A minibinder against an Actinoallomurus L,D-transpeptidase domain protein

The target is an Actinoallomurus protein containing an L,D-transpeptidase (L,D-TPase) catalytic domain. The sequence used here may be just one domain of the full protein.

Target sequence: MSISPGTRAAAVAAGAALSLTLAGCGGSDHKAASGKPAGDAPAAKPSTASYDFGNGPSTIATARNATVDIYKEAGDPSPSIKLQSPNPDGAPRVFLVMDSKPGWLHVFLPVQPNGSTGWITTREVRTAKTNYWLQVLQSGHRLKLYRGKKMLISTPAAIGKSDTPTPGGAYYLTELLQPPNPNGDYGPYAYGLSGQSTALTQFNGHDPVIGIHGTNQPKLLGTSVSHGCVRISNAMITKLAKTLPLGTPVQISA

The binder is a helical minibinder of 91 residues, which starts as: SETRFERQMRQLKRIDRALMRLKDESFAGGEDEEKVERLTSAAIRMTDAMNAFASGSEEERREVIEEVLRIVREAREVLTPSERRALAEVL

Structure prediction before any mutation:
């Protein structure tokens, strides 16, 4: 028996990498984000495009092979990007599907800039459907779990500080890790999202991936204290980990 | 040496991890929605059972063990023979 069910793909990364890449709490060295013109604009609401994830099931694609070719347009003769499966943290490569054509899926991509999309062929993936989706409300400091239009959970959340905000937009869950100390800063489970910080260019030498995780400071839930991660109680992150597949949509809104 | 509670808790954690793995693998493999939903329900119920076991009296813990056996029995209904054998090995 190994460490935990399903964790072979989400195996605990060696020490620091796990706690750093998934926290999405972002480092304090975000000053390197000198190329952020949106920082001078009103607080960025990422996408105003409305994805109604409750209006029907979402399709999630999981790679069959060690790599997946990503095309700029359906039918292009050659791919523009190639992604590995599993990802560097050992998670199976998944994509949230936006739309399809015969032989092709239009998918959200876990690459910069946030909200990037591309096309993959149906031959390269297996698909499955979910009615689950997450909503993070920044001003309300809440995370909600829905199945279709039915709200199953509404729980207080901590989000990013004003200078290292949790970026809004449509994302999906790309990986699930079990931190080595379930009573530590990240609690028992940590998700990575398909998006990254808009205020940081790196966090401890790694991409500043947005995370959803537990906490050992539950009194801070309902406040803006992180460097971009969404924190919820350990009971709630555990319930999400047991319920949600990778690829589950996440809508982060003001 | 390990107490009875500690042995039982370790056993419940093994079952929990196995059910979660089966749920995740079924979804990633593109298996039918009913199988995935029933394994998801099993994983959620197992979490509730483990919490009740951890906080319960000796009598309540016996009742939780019976619930765990029901969870496993119901999960097996949607598993392949290979998956059933894998689950049986952690029991």
């Amino acid at each position: 028996m190994s460490i935990s069910p399903g964790t072979r793909a989400a195996a605990v990364a060696a020490g620091a990498a796990l706690s750093l890449t998934l926290a999405g709490c972002g480092g304090s060295d975000h000053k390197a984000a000198s190329g952020k013109p949106a920082g001078d604009a009103p607080a960025a609401k990422p996408s105003t495009a409305s994805y109604d994830f409750g209006n029907g099931p979402s399709t999630i694609a999981t790679a069959r092979n060690a790599t997946v070719d990503i095309y700029k347009e359906a039918g292009d003769p050659s791919p523009s990007i190639k992604l590995q499966s599993p990802n560097p943290d050992g998670a199976p490569r998944v994509f949230l599907v936006m739309d399809s054509k015969p032989g092709w899926l239009h998918v959200f991509l876990p690459v910069q800039p946030n909200g990037s999309t591309g096309w993959i062929t149906t031959r390269e993936v297996r698909t499955a459907k979910t009615n689950y989706w997450l909503q993070v409300l920044q001003s309300g400091h809440r995370l909600k779990l829905y199945r279709g239009k039915k709200m199953l959970i509404s729980t207080p959340a901590a989000i990013g500080k004003s200078d290292t905000p949790t970026p809004g937009g449509a994302y999906y869950l790309t990986e699930l890790l079990q931190p080595p100390n379930p009573n530590g800063d990240y609690g028992p489970y940590a998700y990575g999202l398909s998006g990254q910080s808009t205020a940081l260019t790196q966090f401890n030498g790694h991409d500043p991936v947005i995370g959803i995780h537990g906490t050992n400071q539950p009194k801070l839930l309902g406040t803006s204290v992180s460097h971009g991660c969404v924190r919820i109680s350990n009971a709630m992150i555990t319930k999400l980990a047991k319920t949600l597949p990778l690829g589950t949509p996440v809508q982060i809104s003001a | 040496s390990e107490t009875r509670f500690e042995r039982q808790m370790r056993q419940l954690k093994r079952i929990d991890r196995a059910l979660m793995r089966l749920k995740d693998e079924s979804f990633a493999g593109g298996e039918d929605e009913e199988k995935v939903e029933r394994l998801t329900s099993a994983a959620i119920r197992m979490t509730d059972a483990m919490n009740a076991f951890a906080s319960g009296s000796e009598e309540e813990r016996r009742e939780v063990i019976e619930e765990v056996l029901r969870i496993v029995r119901e999960a097996r209904e949607v598993l392949t023979p290979s998956e059933r054998r894998a689950l049986a090995e952690v029991l």

The site includes a target helix carrying A241, K242 and T243, the loop residues Y189 and P245, and the strand residues I60, A128 and K129. In the first helix of the starting binder, D16 forms a salt bridge with target K242, M20 rests against target Y189, A241 and K242, R21 meets target P5, and K23 lies against target K242. Binder F27 covers target I60, A128, K129 and P245. From the second helix, T40 contacts target T243, while I44 leans on target K242 and T47 hydrogen bonds to it.

All structures and binding outcomes here are computational estimates, and none has been measured. Each variant is made from the best design so far, called the working design, and compared with it.

The first variant is G29->R, in the binder's first helix, where the glycine only grazes target R126. Predicted affinity is much higher, and this becomes the working design. The binder shifts on the target, yet the arginine also only grazes R126, so its contacts do not explain the gain. Arginine favors a helix far more than glycine does, and it may steady this end of the helix.

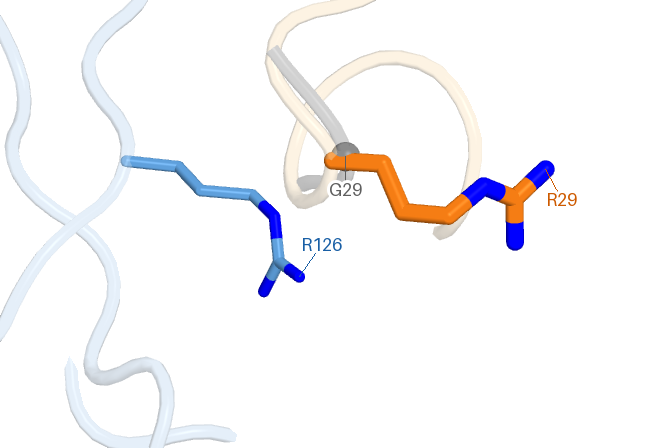
G29->R beside target R126, with the old side chain in gray, the new one in orange and target residues in blue. Here and below, any dashes link polar atoms that lie close in one sampled model; the text follows the consensus of the predictions, so the two can differ.

The replacement K23->D changes a first-helix lysine that, in the working design, lies against target K242 and hydrogen bonds to the backbone of target A241. The variant has much lower predicted affinity, and K23 stays. No reliable bound arrangement emerges. Aspartate is short, oppositely charged and unable to donate the same hydrogen bond, and any of these differences could contribute.

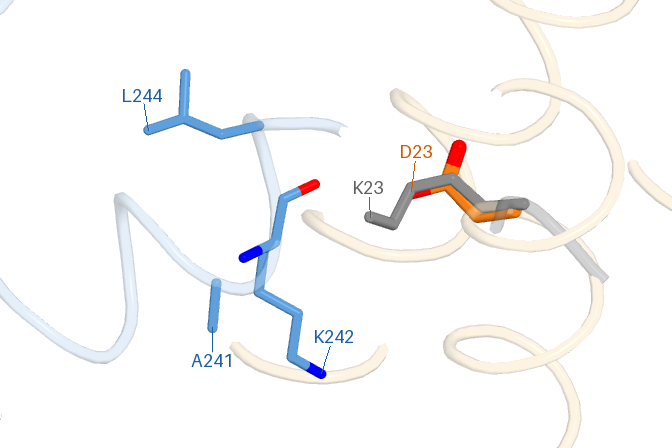
K23->D laid onto the earlier design's pose, with target A241, K242 and L244.

In the binder's second helix, I44->R replaces an isoleucine that leans on target K242. Predicted affinity is lower, so the isoleucine is kept. The arginine still touches K242, but the binder moves and its A28 loses a contact with target T62. A positive charge next to the target lysine is plausibly less welcome than a hydrocarbon side chain.

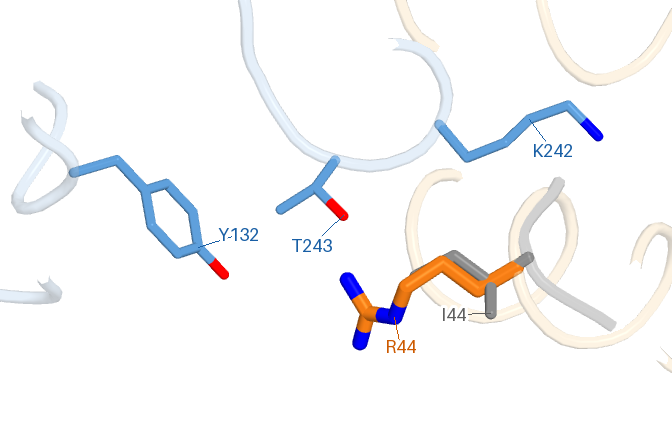
I44->R with target Y132, K242 and T243.

The next variant combines K23->E and A28->M in the first helix. The lysine engages target A241 and K242, and the alanine sits against target T62. Together they give much lower predicted affinity, and neither is retained. The binder cannot be placed with confidence. Charge reversal at position 23 is a reasonable suspect, given the aspartate result, but methionine might also crowd T62, and the two effects cannot be separated.

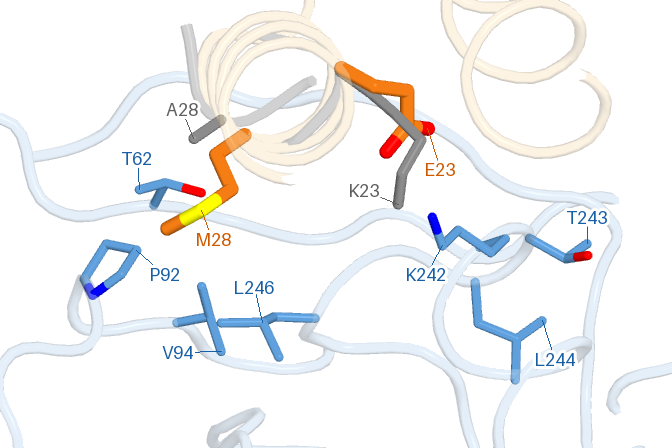
K23->E and A28->M laid onto the earlier design's pose, with target T62, P92, V94, K242, T243, L244 and L246.

With F27->P, the residue replaced is the first-helix phenylalanine that now covers target I60, A128, K129, T130 and P245. Predicted affinity is far lower, and the working design is unchanged. There is no dependable pose to inspect. Proline removes a broad nonpolar ring and lacks the backbone NH that a helix uses for hydrogen bonding, so both the interface and the helix probably suffer.

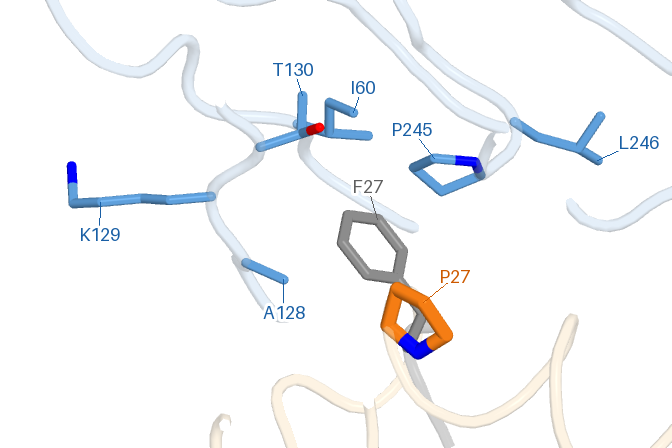
F27->P laid onto the earlier design's pose, with target I60, A128, K129, T130, P245 and L246.

Another variant pairs R17->Y in the first helix with G30->A in the following loop. The arginine brushes target Q178, and the glycine brushes target T127 and A128. The result is much lower predicted affinity, and both replacements are dropped. The tyrosine still only brushes Q178, while the alanine lightly touches target R126, T127 and A128. The binder shifts, bringing its A43 against target K242 and its I44 against target T243, and taking its A28 off target T62. The loop may need glycine's flexibility, although the tyrosine could equally be responsible.

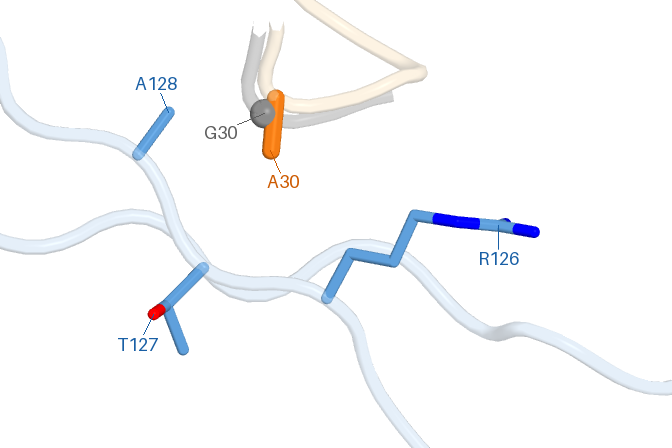
G30->A with target R126, T127 and A128.

The replacement D16->M changes the first-helix aspartate that forms a salt bridge with target K242. Predicted affinity falls a long way, so D16 remains. The prediction settles on no trustworthy placement. Methionine is uncharged and cannot pair with the lysine's amino group, which suggests that the salt bridge helps anchor the binder.

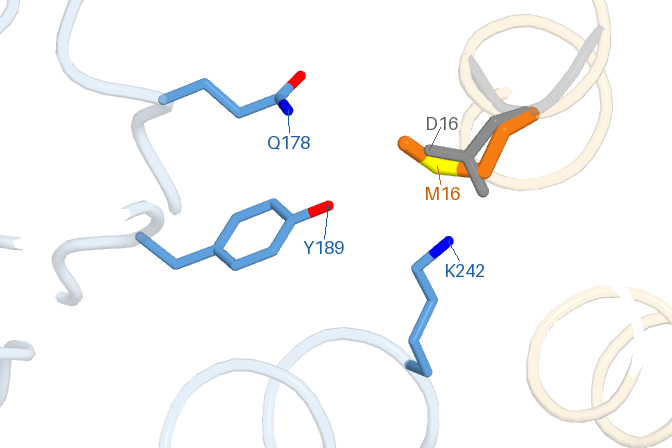
D16->M laid onto the earlier design's pose, with target Q178, Y189 and K242.

Further along that helix, D24->S replaces an aspartate in marginal contact with target L244. Predicted affinity is higher, and S24 joins R29 in the working design. The serine makes no consistent target contact, and binder K23 loses its contacts with target A241 and K242, so the contacts do not account for the gain. One possibility is that a charged group is costly near the nonpolar leucine, and a small neutral one less so.

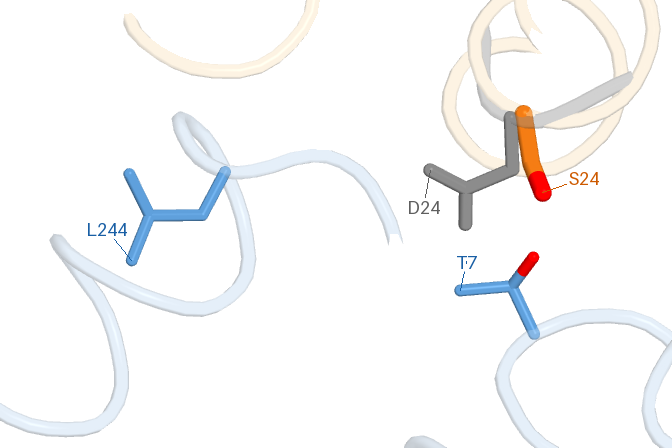
D24->S with target T7 and L244.

The variant R29->F returns to the first-helix arginine that grazes target R126. Its predicted affinity is much lower, and R29 is retained. The phenylalanine settles against target R8 and R126, and the binder changes position. The ring may draw the binder into a less favorable arrangement. Extra contact is not necessarily a benefit, and simply replacing the original glycine does not appear to be enough.

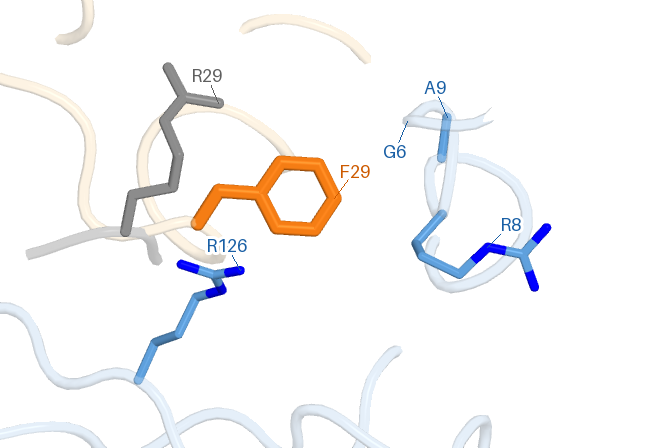
R29->F with target G6, R8, A9 and R126.

Next come D32->S, in the loop between the first two helices, and T40->I, in the second helix. The aspartate has no lasting target contact, and the threonine by now only skims target K242 and T243. The pair gives higher predicted affinity, and both enter the working design. The serine also stays clear of the target, while the isoleucine rests on T243. Binder K23 regains its contacts with target A241 and K242, and binder F27 picks up target T130 again. Isoleucine may offer T243 a better nonpolar surface, but neither replacement is tested alone, so the credit belongs to the pair.

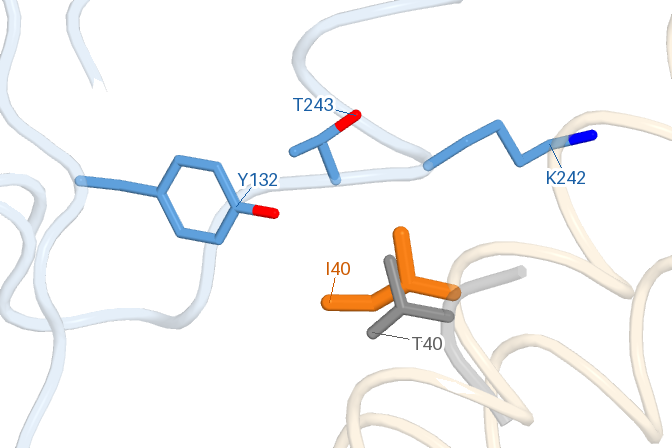
T40->I with target Y132, K242 and T243.

In K23->Q, a neutral amide replaces the lysine that once more hydrogen bonds to the backbone of target A241 and lies along target K242. Predicted affinity is much lower, so the lysine stays. The glutamine hydrogen bonds to the backbone of K242 instead. Taken with the aspartate and glutamate variants, this suggests that lysine's reach or positive charge matters. The A241 bond is unlikely to be the whole reason, since D24->S improves the design while losing it.

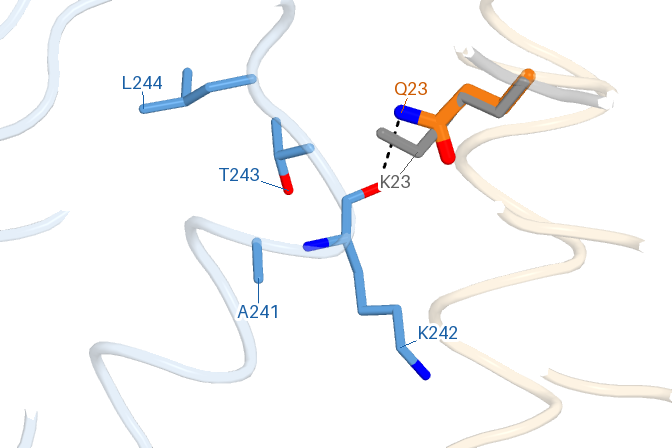
K23->Q with target A241, K242, T243 and L244.

In the binder's fourth helix, E89->Y replaces a glutamate with no regular target contact. Predicted affinity is essentially unchanged, and the working design keeps E89. The tyrosine reaches target P5, but this contact near the start of the target chain seems to add little.

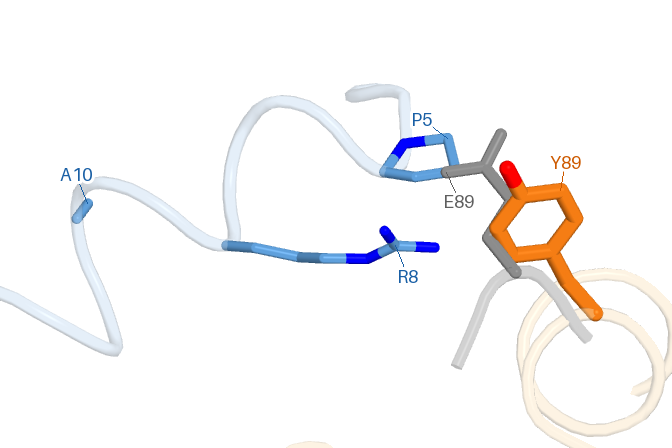
E89->Y with target P5, R8 and A10.

The variant G30->H changes only the loop glycine that brushes target T127 and A128. Here predicted affinity is far lower, and G30 is kept. The histidine presses against target R126, T127 and A128 and hydrogen bonds to the backbone of T127. The binder shifts, its K23 gains a hydrogen bond to the backbone of target K242, and its F27 loses target T130. A side chain here may displace the binder or restrict the loop, which would also fit the variant containing G30->A.

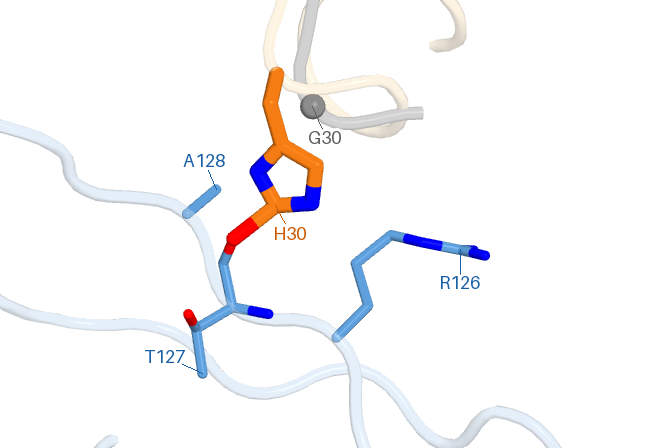
G30->H with target R126, T127 and A128.

The replacement F27->Y adds a hydroxyl to the ring covering target I60, A128, K129, T130 and P245. Much lower predicted affinity follows, and the phenylalanine stays. The tyrosine keeps only the P245 contact, while binder K23 gains a hydrogen bond to the backbone of target K242. This patch probably has no room or suitable partner for the hydroxyl, so the ring cannot sit as before.

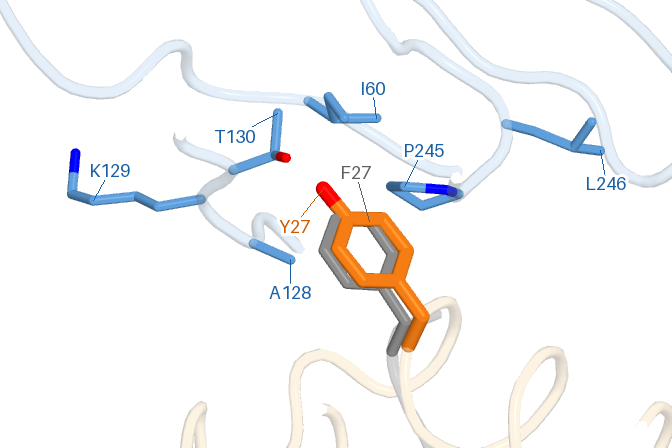
F27->Y with target I60, A128, K129, T130, P245 and L246.

The best design overall carries D24->S, G29->R, D32->S and T40->I. Its predicted affinity is much higher than that of the starting design, and its interface is modelled with confidence.

Final sequence: SETRFERQMRQLKRIDRALMRLKSESFARGESEEKVERLISAAIRMTDAMNAFASGSEEERREVIEEVLRIVREAREVLTPSERRALAEVL

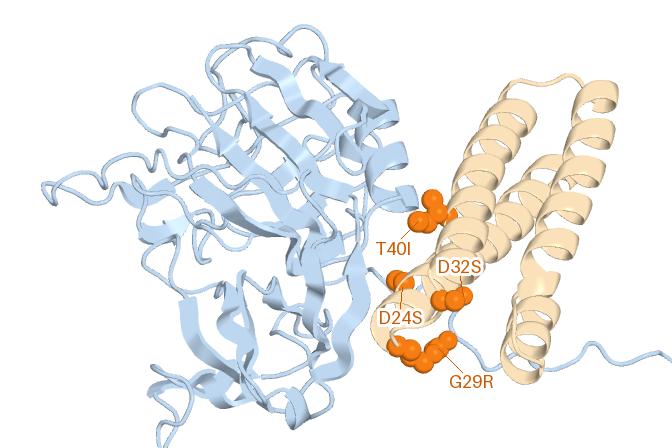
The final complex, with the target in pale blue, the binder in pale orange and the side chains that differ from the start as orange spheres.

The predictions favor a binder that surrounds target K242. In the best design, binder D16 supplies a negative charge, M20 a nonpolar surface, K23 a long positive side chain that also reaches the backbone of target A241, and A43 and T47 hydrogen bonds from backbone and side chain positions nearby. The other apparent anchor is phenylalanine at binder position 27, on the patch around target I60 and P245. Around these, binder R17 meets target V12, A28 meets target T62 and I40 meets target T243. Binder E33 and E37 form salt bridges with target R147, and E37 hydrogen bonds to target Y132. The roles of binder M20, E33, E37, A43 and T47 rest on the modelled structure alone.

At the binder's edges, the predictions favor serine at 24, arginine at 29, glycine at 30, and serine at 32 together with isoleucine at 40. They disfavor removing the charge at 16, neutralizing or reversing it at 23, placing arginine at 44 beside target K242, putting proline or even tyrosine at 27, and adding rings at 29 or 30, which gain contacts but move the binder.